# Nanobody variants against a DUF134 domain-containing protein

Target, a DUF134 domain-containing protein from the TACK group: MPRWRWRIQGRGRPPKDRLIRMALRGLVFAPLDNAGVPLQSPPIYLRPDEFEALRLVYLEGKTQEEAANMMRVSRGTLWRALDSGRKKVVQALVERRPLIVGS

Starting nanobody, numbered sequentially along the chain: QVQLQESGGGLVQAGGSLRLSCAASGSISIIYFAGWYRQAPGKQRELVAAIVGFGGTIYANSVKGRFTISRDNAANTVYLQMNSLKPEDTAVYYCNVNRIDEEGEFRGYWGQGTQVTVSS

Predicted complex (target, then binder):
Amino acid sequence: MPRWRWRIQGRGRPPKDRLIRMALRGLVFAPLDNAGVPLQSPPIYLRPDEFEALRLVYLEGKTQEEAANMMRVSRGTLWRALDSGRKKVVQALVERRPLIVGS
Amino acid sequence: QVQLQESGGGLVQAGGSLRLSCAASGSISIIYFAGWYRQAPGKQRELVAAIVGFGGTIYANSVKGRFTISRDNAANTVYLQMNSLKPEDTAVYYCNVNRIDEEGEFRGYWGQGTQVTVSS
């Protein structure tokens, strides 16, 4: 499975269908209990635009202005995706909830 | 509602092989995590092998190189091929299937268990 696919999806706009089921198209991070059994907590859905914003700014080290230009969105739109995305990632960790990453 | 049908257990001599099957029926689903667990008498249930949504696999150290987990998505079935069986592998084996339903909710299901007995 090519690991670079979701890293380059940021050239275009993310899919608009926020109800996309993710196991066949994306990435799922699922917390396990001490016996290695997945927890049955409600999932958190990380949209493709939220994921791309996080990747560009926190992994690739782009400024918010550079990331907005690369994603072809306004800086305000980029900031909202970044703000929502990082809160969702932290929430998934703190609340031990599955994180479904959109593609 | 998903129901699991486990099969393939039984009595086998040490060094032998068994293939466990766990067929899921009921609603159409996306399986993001499926695994085999085992429980010997007086012991806690332990993870034996799991397959994750994008095809990654996890094995207990005690079974690496001897057991292989796989799945057939068209048949909604998860398999555990168990080779070079040892008496220490004797346990009830349980299938666990975790899916994302059509509403995006995570649901986990357990089989009833199948006995594997490995004689010396």

All structures and binding outcomes here are predictions from modeled interfaces, not measurements.

## The CDR2 and CDR3 loops

The first variant changed the binder's asparagine 98 to valine and arginine 107 to asparagine, both in CDR3, and predicted binding was reduced. It lost a polar amide at one position and a positive charge at the other. Neither it nor its parent, the starting design, could be placed reliably on the target, so no contact explained the drop.

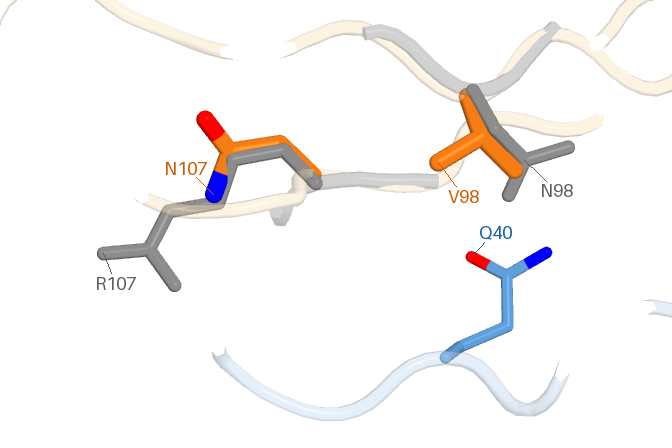
Asparagine 98 to valine and arginine 107 to asparagine near target Gln40, with old side chains gray, new ones orange and target residues blue. Each close-up shows one of several predicted models, with close polar atoms joined by dashes; the text goes by what most predictions agree on, which may be fewer bonds.

Changing glycine 56 to serine in CDR2 and isoleucine 100 to valine in CDR3 was disfavored by the calculation. Serine restricts the backbone more than glycine, and valine is a carbon smaller than isoleucine, but the binding mode remained too uncertain to blame either.

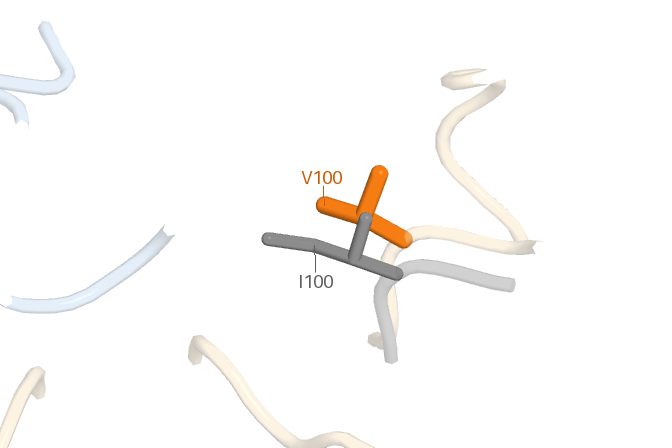
Isoleucine 100 to valine, with no target residue near enough to be drawn.

Phenylalanine 54 to valine in CDR2, with asparagine 96 to threonine at the base of CDR3, was expected to reduce affinity. Both new side chains branch close to the backbone, though again there was no dependable model in which to judge their fit.

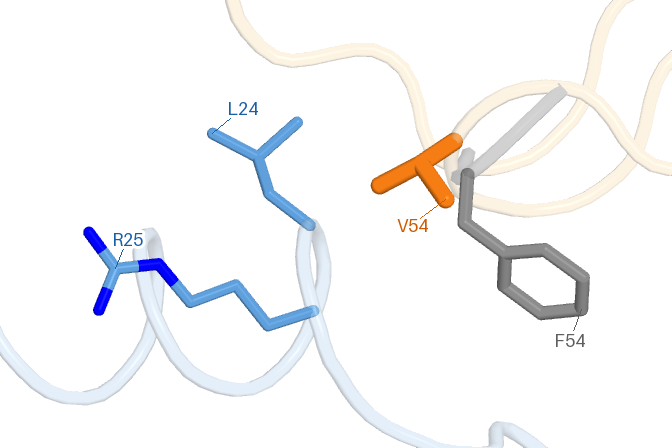
Phenylalanine 54 to valine, shown with target Leu24 and Arg25.

With phenylalanine 54 to isoleucine and glutamate 102 to tyrosine in CDR3, predicted binding was unchanged. This variant did yield interpretable contacts: Ile54 grazed the target's helical Leu24, and Tyr102 rested against target Ile20. These hydrophobic pairings brought no clear advantage, and the parent was retained.

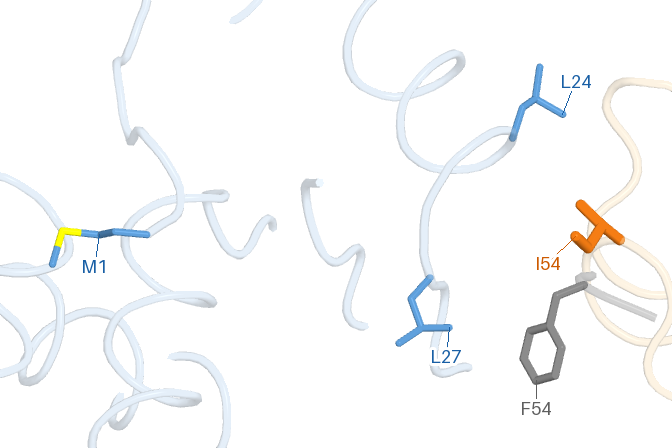
Phenylalanine 54 to isoleucine, shown with target Met1, Leu24 and Leu27.

Asparagine 96 to tyrosine and glycine 108 to isoleucine were together predicted to destabilize the complex. They added bulk at both ends of CDR3 and may have disturbed the loop, but the placement was too uncertain to tell.

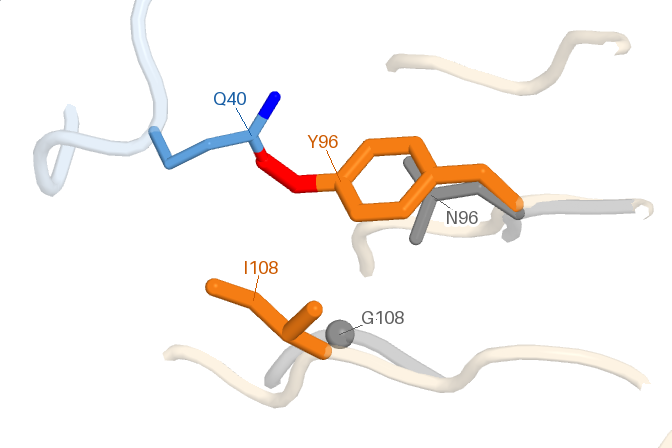
Asparagine 96 to tyrosine and glycine 108 to isoleucine, shown with target Gln40.

A variant carrying glycine 53 to tyrosine in CDR2 and asparagine 98 to leucine was predicted to bind more weakly. As with valine, a hydrophobic replacement for Asn98 came without a trustworthy pose, leaving the cause open.

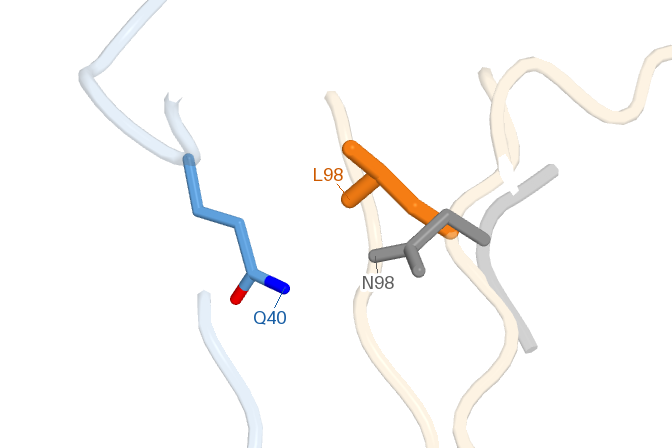
Asparagine 98 to leucine, shown with target Gln40.

The calculation disfavored the pairing of phenylalanine 54 to methionine with isoleucine 100 to tyrosine. A flexible chain in CDR2 and a larger ring in CDR3 produced no reliable contacts to account for the result.

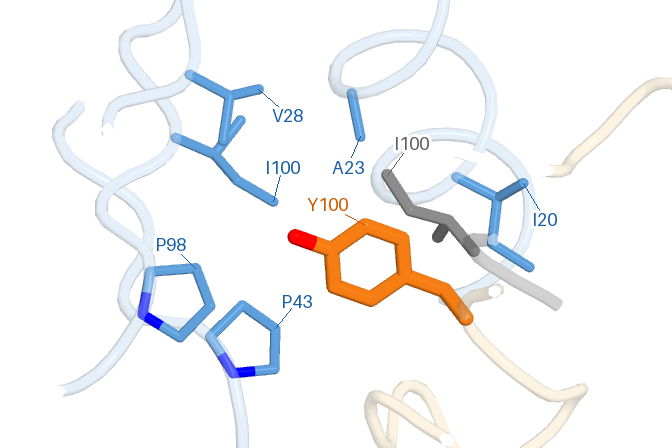
Isoleucine 100 to tyrosine, shown with target Ile20, Ala23, Val28, Pro43, Pro98 and Ile100.

Phenylalanine 54 to glycine, combined with glutamate 105 to phenylalanine in CDR3, was expected to enhance affinity. The nanobody now had a credible pose, in which Gly54 made no consistent target contact and Phe105 brushed target Arg7. Such sparse contacts hardly explained the gain; removing the CDR2 ring or replacing a CDR3 charge with an aromatic surface may have helped the loops settle. This variant became the parent.

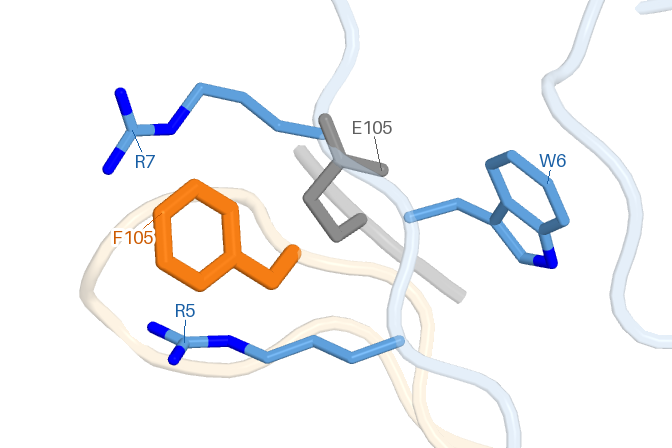
Glutamate 105 to phenylalanine, shown with target Arg5, Trp6 and Arg7.

## CDR1 and the target's helical surface

Changing isoleucine 30 to tryptophan in CDR1 and glycine 54 to lysine reduced predicted binding. In the parent, Ile30 lay against target Ile20 and Leu24, whereas the variant no longer had a well-defined pose. The large indole might have crowded that surface, or lysine might have suited this arginine-rich target poorly.

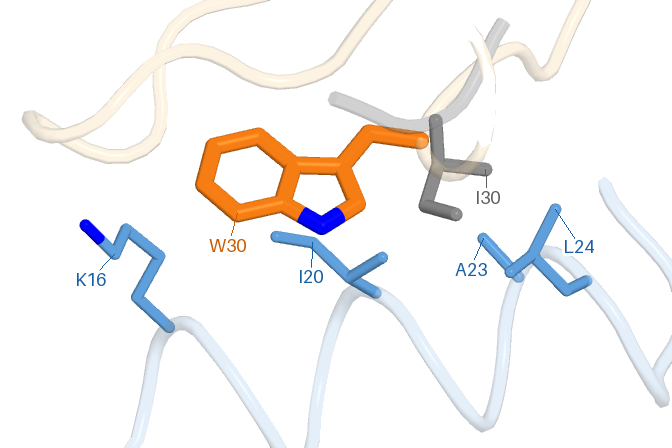
Isoleucine 30 to tryptophan, shown with target Lys16, Ile20, Ala23 and Leu24.

Isoleucine 30 to aspartate with glycine 53 to serine left predicted binding about the same. The pose shifted, and Ile30's packing against target Ile20 and Leu24 gave way to a light touch of Asp30 on Leu24. Ser53 also skimmed Leu24, which Gly53 had not consistently reached. A hydrophobic residue at position 30 thus appeared dispensable, but neither change was kept at this point.

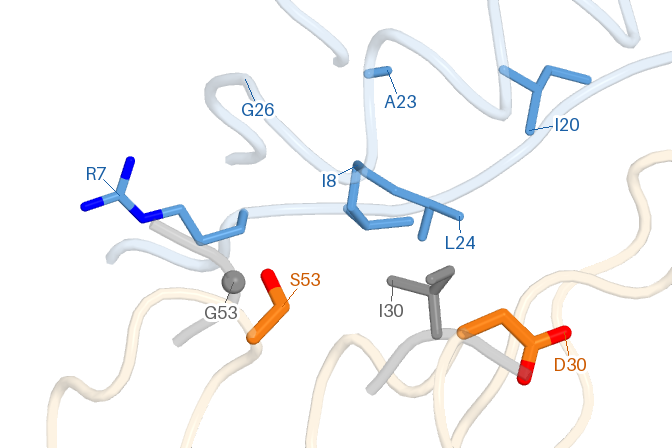
Isoleucine 30 to aspartate and glycine 53 to serine, shown with target Ile20, Ala23, Leu24 and Gly26.

Tyrosine 32 to leucine in CDR1, also paired with glycine 53 to serine, was neither favored nor disfavored by the calculation. Tyr32 had leaned on target Val28; in the shifted pose, Leu32 sat against target Ala23, which Ser53 just reached. The binder's Ile100 gained contact with target Ile20 and Ile100, while its Phe106 exchanged target Pro43 and Ile100 for Ala30. These hydrophobic trades apparently canceled out, and the parent stayed.

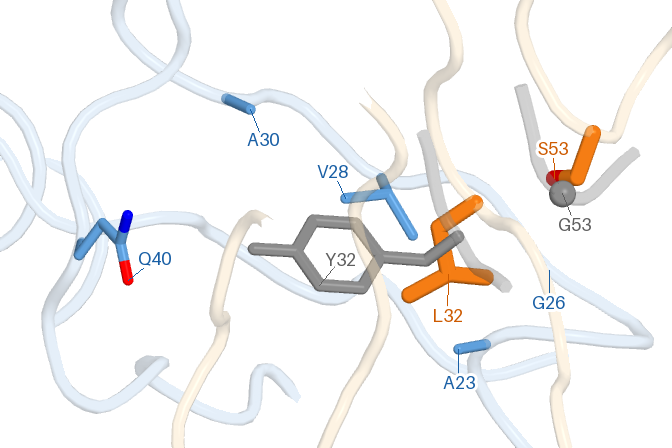
Tyrosine 32 to leucine and glycine 53 to serine, shown with target Ala23, Gly26, Val28 and Ala30.

## CDR3 and the target's proline-rich loop

When tyrosine 32 to leucine was combined with glycine 104 to aspartate in CDR3, the nanobody was predicted to bind more tightly. Gly104 had only grazed target Lys16, but Asp104 formed a salt bridge with target Arg13 and a hydrogen bond to target Tyr45. Leu32 again moved from target Val28 to Ala23.

As the pose shifted, the binder's Ile100 gained target Pro43 and Ile100, both of which Phe106 lost. Phe105 came to rest on target Gln40, while Asn98 lost its hydrogen bond to that residue. The carboxylate's two polar partners offered a plausible explanation for the gain, although aspartate was never tested alone. Both changes were carried forward.

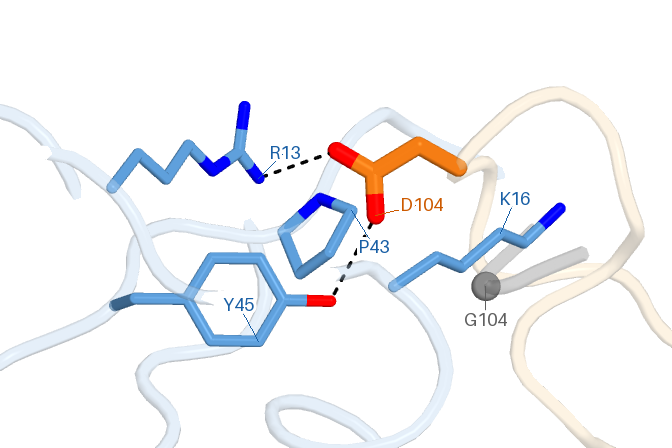
Glycine 104 to aspartate, shown with target Arg13, Lys16, Pro43 and Tyr45.

Asparagine 98 to tryptophan and glutamate 103 to tyrosine, both in CDR3, were predicted to destabilize the complex. Asn98 had lain against target Pro38, and Trp98 spread across target Val37, Pro38, Leu39 and Gln40. However, Tyr103 lost Glu103's faint contact with target Lys16, the pose moved, and the binder's Phe33 parted from target Leu32. The indole may have displaced its neighbors, or the negative charge may have been missed; broader contact at one position did not ensure a better complex.

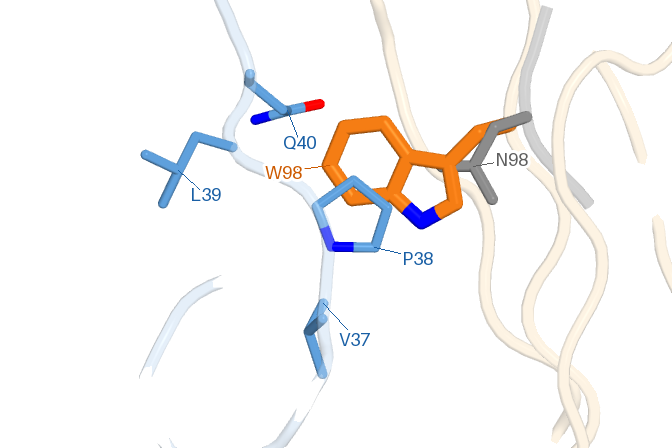
Asparagine 98 to tryptophan, shown with target Val37, Pro38, Leu39 and Gln40.

## Where CDR1 and CDR3 met the target

Predicted binding improved with isoleucine 30 to aspartate and isoleucine 100 to valine. Asp30 kept contact with target Leu24 but gave up Ile20, and Val100 kept target Pro43 but gave up target Ile100. Lost contacts did not explain the gain, though extra negative charge may have complemented the basic target. Both changes had appeared in earlier variants without a net benefit, suggesting that context mattered. This variant became the parent.

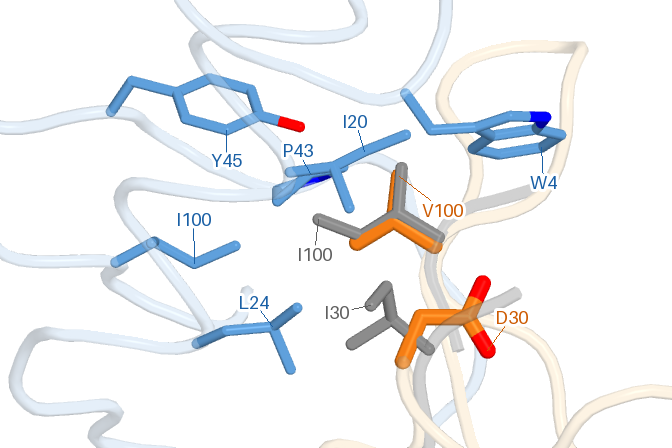
Isoleucine 30 to aspartate and isoleucine 100 to valine, shown with target Ile20, Leu24, Pro43 and Ile100.

The calculation favored phenylalanine 33 to isoleucine in CDR1 together with glycine 53 to serine. Ile33 lay against target Pro38 as Phe33 had, and Ser53, like Gly53, only brushed target Leu24. The pose adjusted, however, and the binder's Leu32 gained contact with target Val28. The smaller side chain at 33 may have let CDR1 seat better, though a contribution from serine could not be excluded. Both changes were kept.

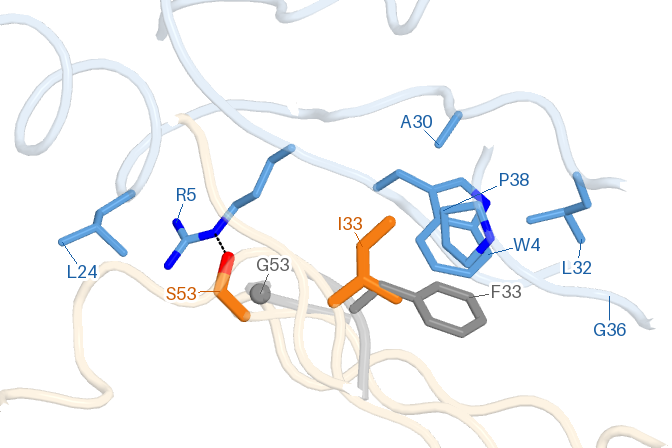
Phenylalanine 33 to isoleucine and glycine 53 to serine, shown with target Leu24, Ala30, Leu32 and Pro38.

Isoleucine 28 to threonine in CDR1 and arginine 99 to leucine in CDR3 made no clear difference to predicted binding. Position 28 had no lasting target contact in either form, and Leu99 lost Arg99's marginal contact with target Trp6. Although the pose shifted and Ile33 reached target Val28, both changed positions seemed peripheral, and the parent was retained.

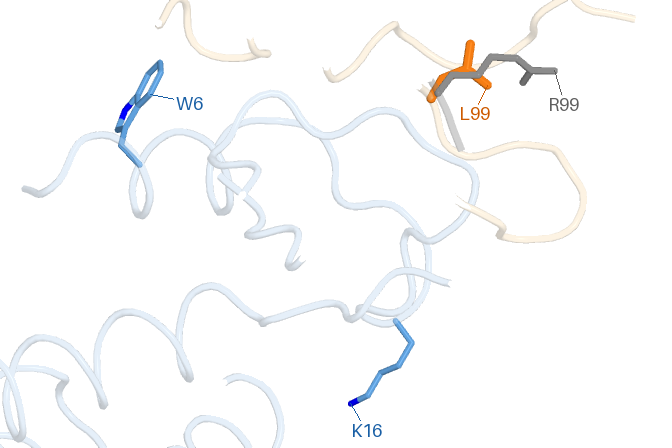
Arginine 99 to leucine, shown with target Trp6 and Lys16.

## The whole interface

The best design carried Asp30, Leu32, Ile33, Ser53, Gly54, Val100, Asp104 and Phe105. The calculation strongly favored it over the starting nanobody, although its modeled interface was only moderately certain.

Final sequence: QVQLQESGGGLVQAGGSLRLSCAASGSISDILIAGWYRQAPGKQRELVAAIVSGGGTIYANSVKGRFTISRDNAANTVYLQMNSLKPEDTAVYYCNVNRVDEEDFFRGYWGQGTQVTVSS

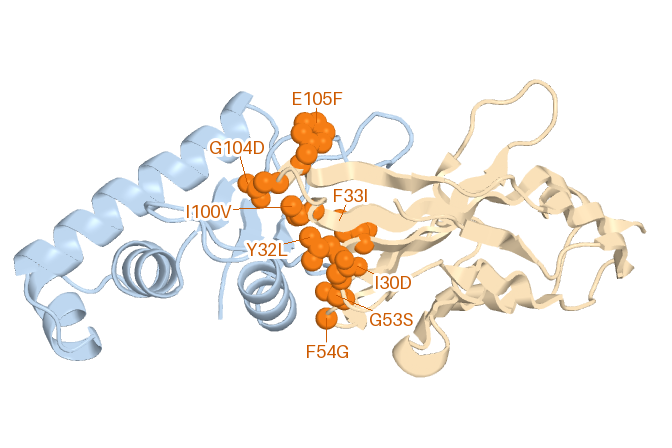
The final complex, with the target pale blue, the binder pale orange and side chains that differ from the start as orange spheres.

The predictions favored a binder that followed the target's loop from Ala35 to Pro43. Aromatic residues covered much of it: Phe105 met target Gln40, Ser41 and Pro42, Phe106 met target Pro38 and Pro98, and framework Tyr37 and Trp110 met target Val37. Hydrogen bonds involving backbone atoms linked the binder's Tyr37, Leu47, Phe106 and Gly108 to target Gly36, Ala35, Ser41 and Gln40, respectively.

Around those rings, the favored side chains were compact and aliphatic: Leu32 against target Trp6 and Val28, Ile33 against target Pro38, and Val100 against target Trp6, Arg7 and Pro43. Aspartate suited position 30, finally beside target Trp6, and position 104, which kept its hydrogen bond to target Tyr45 but no longer showed the Arg13 salt bridge. Small residues were favored at 53 and 54, as was Asn98 against target Pro38.

The predictions argued against hydrophobic replacements at 98, tryptophan at 30, lysine at 54, and added bulk at 96, 100 or 108. Because every variant carried two changes, these preferences described combinations rather than the effects of single residues.